The target is the conserved DNA-binding protein YbaB from Streptosporangiaceae.

Target sequence: MRHNDAFDTGPGDIGKLVGDIHNWVDAMATTLRELEEQTLTGYDESGRVTAKVSGSGRLLKVTVAPQAMRDLDHVEVAEAVRQAIEAARIAMAEELTTAMNALTHGMPQPDPNHDPFAAYFNDILRGG

Starting binder sequence: GLEIIVFLDKKKRPVYLAVIDPENDKVSVLYGGIKIEDKEITLEAEEISKEELREKIKNLLEENAEIVIVEKPEENQ

In silico complex, binder last:
């Protein structure tokens, strides 16, 4: 499954750590790609206006309920649209934070007595 | 924060909205007319450049459209 067995030719502990970092980076890239493909939803304070954004924060559409069309003038509708978009962006930020926390929790940790990890880690992240 | 521009026709009916994010080079425009009574309306978004928005404003002014800028609410905590 993993393509990183080439690191077995180096010192054993370092080779395994670099392989774990590669797997972690691959999981991160997959997670970020899936987040970009999500649609996130936000509502205005009254729940009558809905905004949908992409995982990158791009506004995709807004849905306005019939009650809002009757009850709100154009200024009030615009404010509800703003609120819904902001809520959708907050939902997006929460999803990103949750994903990053999960990925960080699984991040390989350096050995305090031996620190080749920082060099390999920087090299991997710079590739992304 | 976000700024909303509402474009109105002569009868004060919204034609579409522009959503301006100062941290974004692009502007989102929602099409579809937002005043249809007793019916749910879905407005599709299109990203355009700020220059394209200026052209749309110019054309709307030639058609006697009104432009209303909805300011951000107070930013108290």

All structures and effects described here come from computation and not from experiment.

## Mutant 1: position 4

Changing the binder's isoleucine 4 to threonine should make it bind less tightly than the starting design. Ile4, in the first strand, rests against Ala78 and Arg82 on a target helix. The mutant cannot be placed reliably on the target, possibly because the smaller, polar threonine covers this patch poorly. Ile4 stays.

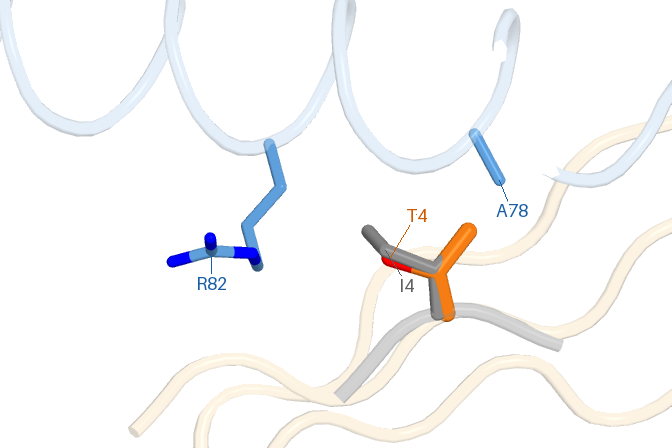
Isoleucine 4 to threonine beside Ala78 and Arg82, with the old side chain gray, the new one orange and target residues blue. Throughout, dashed lines are the polar contacts of just the one model drawn; the description keeps to bonds found in a majority of the models.

## Mutant 2: position 45

The thing to know about alanine 45 to glutamine is that it weakens the predicted interaction. Ala45, in the binder's fourth strand, forms a backbone hydrogen bond with the target's Leu60 and nestles against Leu59 and Leu60. With glutamine the binding mode is uncertain. A long polar side chain probably fits badly where the backbones meet so closely, and alanine is kept.

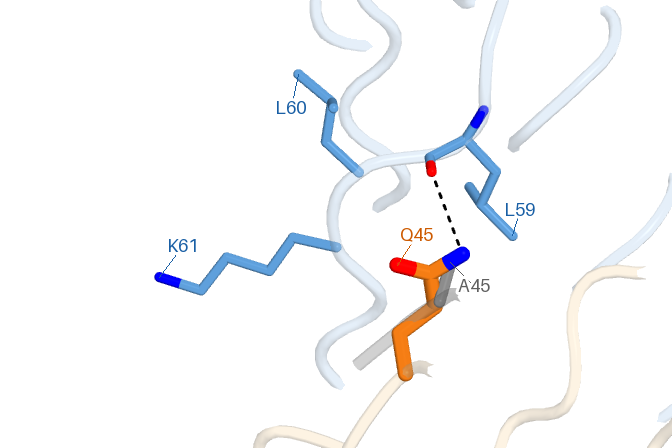
Alanine 45 to glutamine, with the target's Leu59, Leu60 and Lys61.

## Mutant 3: position 30

With leucine 30 changed to glutamate, predicted affinity worsens. Leu30, in the binder's third strand, lies against the target's Leu59 and Val62. No dependable arrangement emerges for the mutant. Glutamate likely makes a poor substitute for leucine's close hydrophobic fit, since burying a charge is costly. The substitution is dropped.

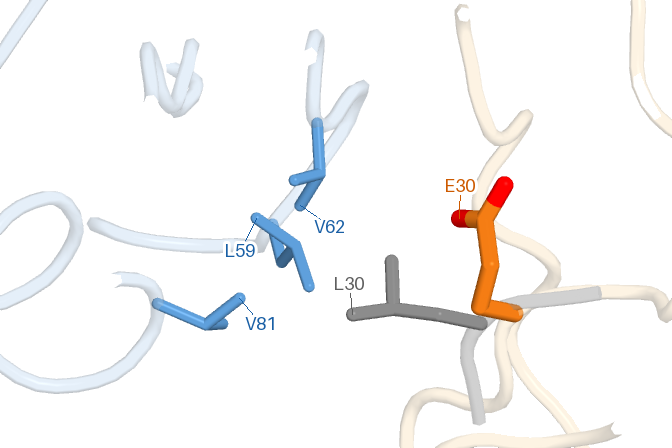
Leucine 30 to glutamate, with the target's Leu59, Val62 and Val81.

## Mutant 4: positions 30 and 44

The binder bearing leucine 30 to phenylalanine and glutamate 44 to leucine underperforms the starting design in the prediction. Phenylalanine keeps position 30 hydrophobic but adds a rigid ring, while Glu44 only grazes the target's Leu60 and Lys61. The modelled complex is too uncertain to show which change does the harm, and neither is retained.

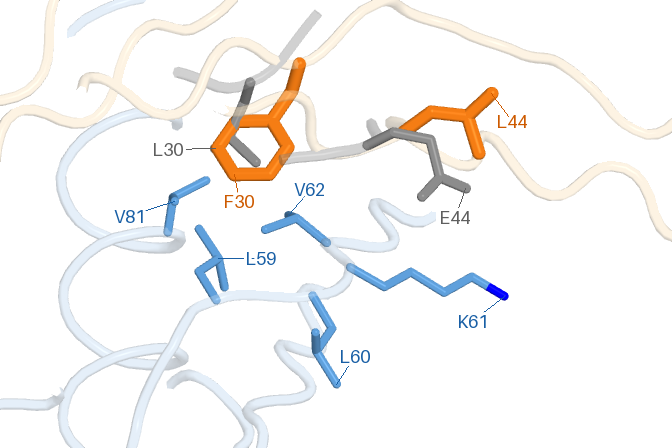
Leucine 30 to phenylalanine and glutamate 44 to leucine, with the target's Leu59, Leu60, Lys61, Val62 and Val81.

## Mutant 5: positions 41 and 43

One would expect the mutant with isoleucine 41 to valine and leucine 43 to phenylalanine to bind more tightly than the starting design. Both positions, in the fourth strand, keep their backbone hydrogen bonds, 41 to the target's Val64 and 43 to its Val62. Val41 still touches the target's Met69, and Phe43 adds contact with Val64.

Elsewhere, the binder's Val19 reaches the target's Leu59, while its Val70 and Lys72 lose the target's Val75 and Arg82, respectively. The ring may fill hydrophobic space beside the paired strands, although its effect cannot be separated from the valine's. This becomes the best design so far.

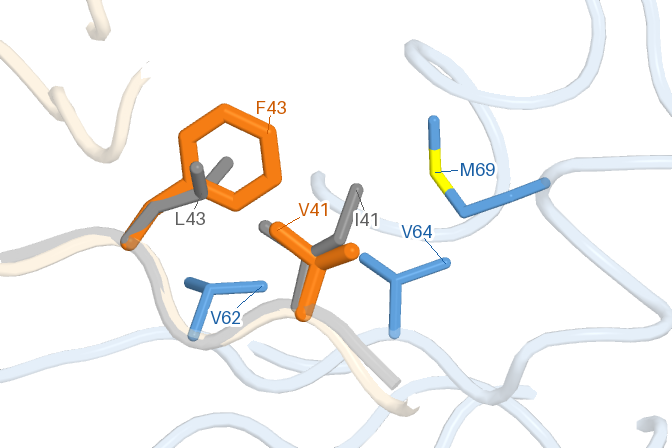
Isoleucine 41 to valine and leucine 43 to phenylalanine, with the target's Val62, Val64 and Met69.

## Mutant 6: position 72

The binder is changed by lysine 72 to methionine, with essentially no net effect on predicted binding. Lys72, in a loop, forms a salt bridge with the target's Glu79, whereas the uncharged methionine leans on the target's Arg82. The binder's Val70 regains the target's Val75, and its Asp38 loses a salt bridge to the target's Arg70. The gains and losses seem to cancel, and lysine remains.

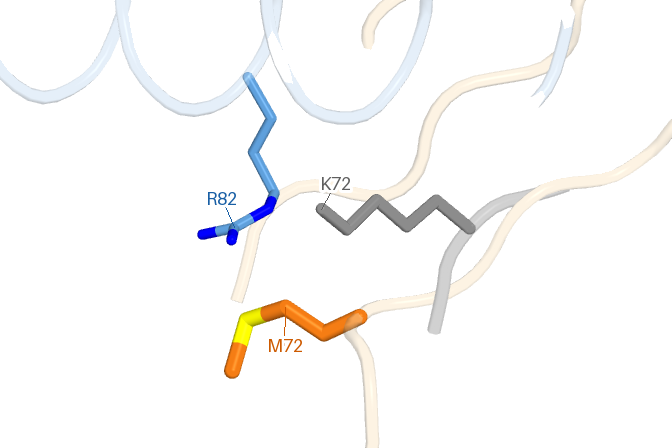
Lysine 72 to methionine near the target's Arg82, with the old binder laid onto the new pose.

## Mutant 7: positions 40 and 69

Glutamate 40 to proline, together with isoleucine 69 to alanine, should give tighter binding than the best design so far. Glu40 touches the target's Thr63, while Pro40 sits against its Pro66. Position 69 has no lasting target contact in either form. The binder's Val6 and Pro14 also pick up the target's His74 and Val77, respectively. Proline may steady the loop leading into the fourth strand, but alanine could contribute indirectly. Both are carried forward.

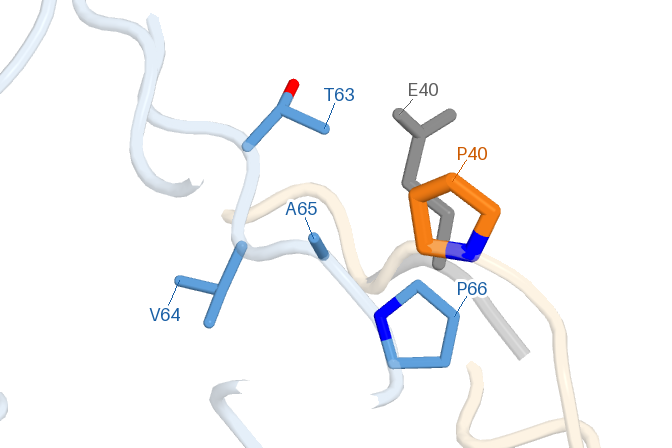
Glutamate 40 to proline, with the target's Thr63, Val64, Ala65 and Pro66.

## Mutant 8: positions 8 and 30

Leucine 8 to phenylalanine, combined with leucine 30 to phenylalanine, greatly weakens the predicted interaction. In the best design so far, Leu8 meets the target's His74, and Leu30 meets its Leu59, Lys61 and Val62. The mutant finds no convincing placement. Either ring could crowd a site suited to leucine, and both are discarded.

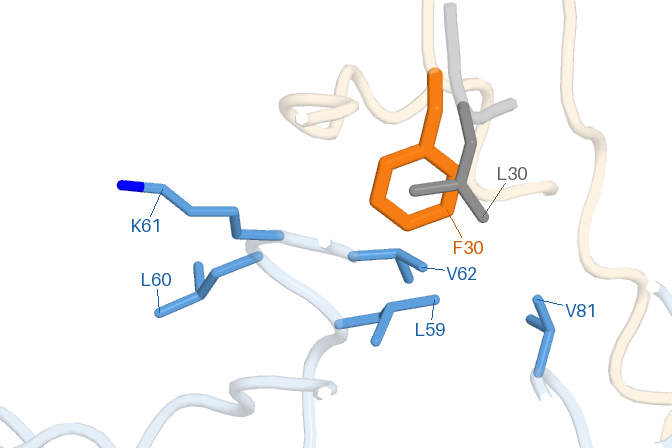
Leucine 30 to phenylalanine, with the target's Leu59, Leu60, Lys61, Val62 and Val81.

## Mutant 9: positions 30, 44 and 47

With leucine 30 to methionine, glutamate 44 to asparagine and glutamate 47 to aspartate, predicted affinity falls sharply. The binder shifts, and Met30 lies against the target's helical Ala78, Glu79 and Arg82, away from Leu30's partners. The shorter Asn44 and Asp47 lose the glutamates' contacts with the target's Lys61 and Arg58. These changes may jointly loosen the hold on the target's strand, and none is kept.

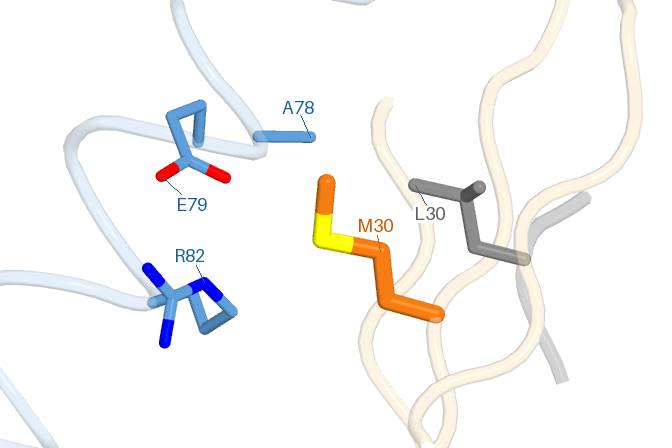
Leucine 30 to methionine, with the target's Ala78, Glu79 and Arg82 and the old binder laid onto the new pose.

## Mutant 10: positions 23 and 30

The binder bearing glutamate 23 to tyrosine and leucine 30 to tyrosine is predicted to underperform the best design so far. Loop position 23 makes no persistent target contact before or after, and Tyr30 keeps leucine's partners. The binder's Pro14 gains the target's Met69, but its Ser28 and Phe43 lose the target's Leu59 and Val64, respectively. The larger ring at 30 may disturb its neighbors, though it is not tested alone. Both substitutions are set aside.

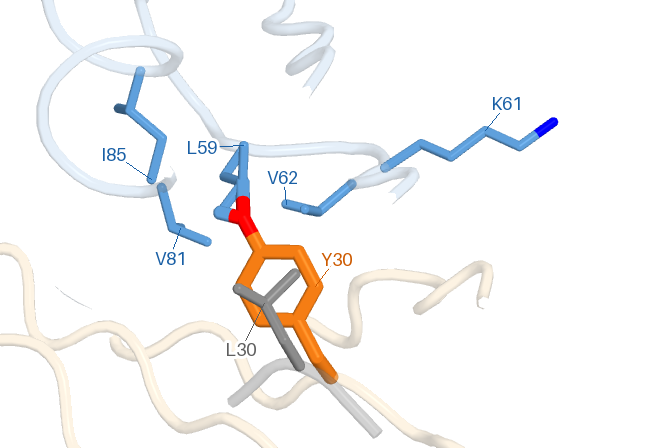
Leucine 30 to tyrosine, with the target's Leu59, Lys61, Val62, Val81 and Ile85.

## Mutant 11: positions 2, 8 and 28

One would expect much weaker binding from leucine 2 to tyrosine, leucine 8 to tyrosine and serine 28 to glutamine. Leu2 touches the target's Arg82 and Ile85, Leu8 its His74, and Ser28 its Leu59. Every replacement is larger, so crowding is plausible, but the mutant's position on the target is unresolved. The best design so far stands.

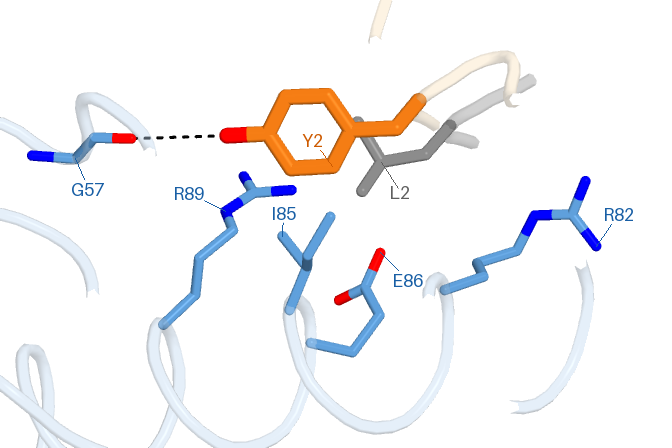
Leucine 2 to tyrosine, with the target's Gly57, Arg82, Ile85, Glu86 and Arg89.

## Mutant 12: positions 40 and 44

The binder is changed by proline 40 to tryptophan and glutamate 44 to alanine, and a large impairment of predicted binding follows. The binder moves, with Trp40 leaving the target's Pro66 for its Arg48, Thr63, Val64 and Ala65. Ala44 merely brushes the target's Leu60 and Lys61, where glutamate lay against Lys61. Tryptophan's broader contact may come at the expense of the overall fit. Neither change is adopted.

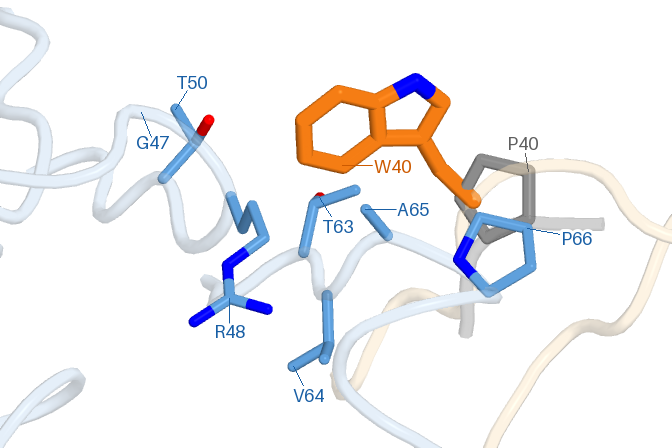
Proline 40 to tryptophan, with target residues including Arg48, Thr63, Val64, Ala65 and Pro66.

## Mutant 13: positions 8, 21 and 45

The mutant with leucine 8 to serine, aspartate 21 to glutamate and alanine 45 to glycine should bind far less tightly than the best design so far. It yields no trustworthy complex. Serine removes hydrophobic bulk beside the target's His74, glutamate lengthens the side chain that forms a salt bridge with its Arg89, and glycine may loosen the strand paired with its Leu60. Any of these could contribute, and all are dropped.

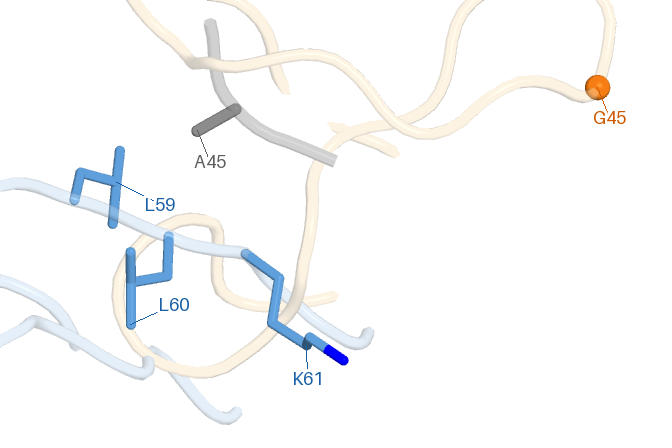
Alanine 45 to glycine, with the target's Leu59, Leu60 and Lys61 and the mutant laid onto the earlier design's pose.

## Mutant 14: position 42

The thing to know about threonine 42 to histidine is that it strengthens the predicted interaction. Thr42 touches the target's Lys61 and donates or accepts a hydrogen bond at its Thr63. His42 keeps a hydrogen bond to Thr63 and also rests against it, suggesting that a polar ring covers this strand better.

The binder's Pro14, Phe43 and Pro73 gain contact with the target's Met69, Val62 and Arg82, respectively, while its Leu2 stops packing against Arg82. Histidine is carried forward.

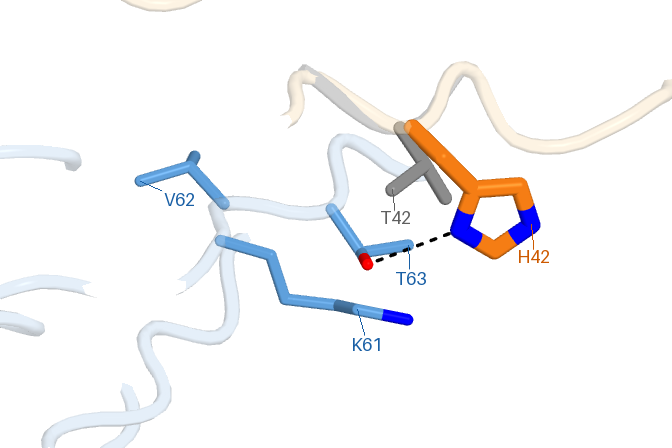
Threonine 42 to histidine, with the target's Lys61, Val62 and Thr63.

## Mutant 15: positions 6, 39 and 74

With valine 6 to leucine, lysine 39 to alanine and glutamate 74 to arginine, predicted affinity improves. Leu6 touches the target's His74 and Ala78 as valine did, perhaps more fully. Position 39 still only skims the target's Pro66, and binder position 74 has no regular partner. The binder's Glu71 gains a hydrogen bond to the target's His74, and its Pro73 trades the target's Arg82 for Val75. The contacts do not single out a cause, and all three substitutions are kept.

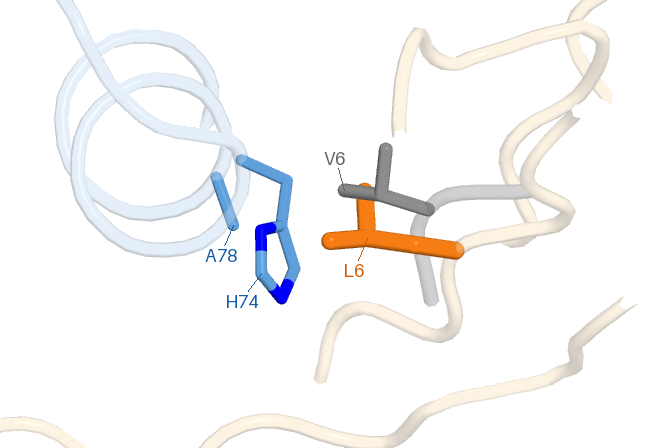
Valine 6 to leucine, with the target's His74 and Ala78.

## Mutant 16: positions 8 and 71

The binder bearing leucine 8 to tyrosine and glutamate 71 to valine falls short of the best design so far in predicted binding. Tyr8 still touches the target's His74, but Val71 cannot make glutamate's hydrogen bond to it and lies against the target's Ala78 and Glu79. The binder's Val68 and Ala69 gain helix contacts, while its Leu2 loses a backbone hydrogen bond to the target's Arg82 and its Pro73 leaves Val75. The lost hydrogen bonds may outweigh the new packing, and neither substitution is kept.

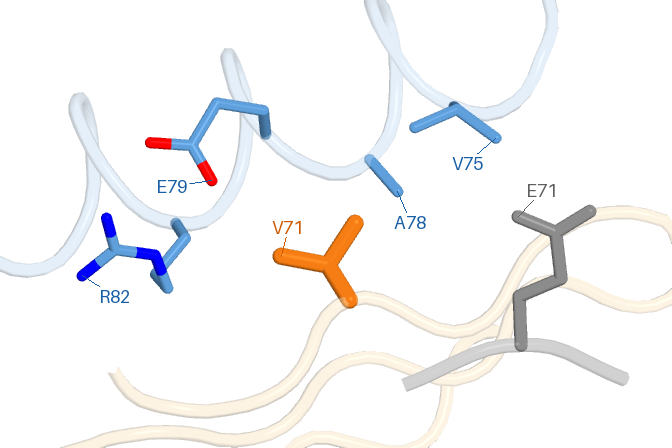
Glutamate 71 to valine, with the target's Val75, Ala78, Glu79 and Arg82 and the old binder laid onto the new pose.

## What the target asks of a binder

The best design overall is mutant 15, which also carries the substitutions of mutants 5, 7 and 14. It is predicted to bind far better than the starting design, with a confidently modelled interface.

Final sequence: GLEIILFLDKKKRPVYLAVIDPENDKVSVLYGGIKIEDAPVHFEAEEISKEELREKIKNLLEENAEIVAVEKPRENQ

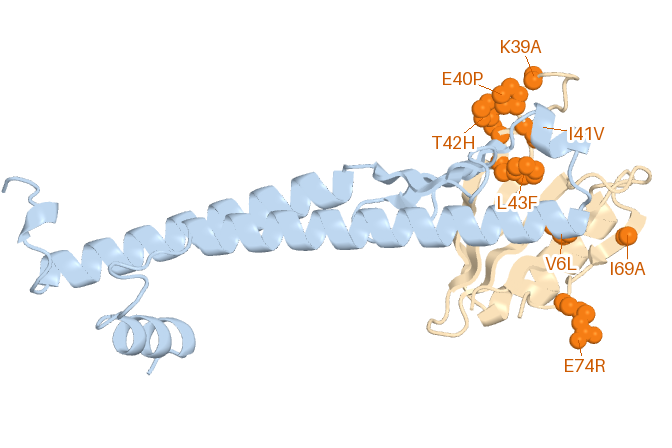
The final complex, with the target pale blue, the binder pale orange and side chains that differ from the start as orange spheres.

The predictions favor a binder strand that pairs with the target's, with Val41, Phe43 and Ala45 making backbone hydrogen bonds to the target's Val64, Val62 and Leu60. Along this edge they favor a compact proline at 40, a polar ring at 42, an aromatic side chain at 43 and alanine at 45. Of these, only His42 is a gain shown in isolation.

Aliphatic side chains at binder positions 2, 4, 6 and 8 cover the target helix from His74 to Ile85, and Leu30 covers the target's Leu59 and Val62. Polar contacts complete the interface: the binder's Asp21 and Asp38 form salt bridges with the target's Arg89 and Arg70, its Glu44 and Glu47 lie against Lys61 and Arg58, and its Glu71 bonds to His74.

The predictions argue against threonine at 4, glutamine at 45 and glutamate at 30. Every mutant that replaces Leu8, Leu30 or Glu44 also fares worse, though mostly alongside other changes, so these residues are best preserved.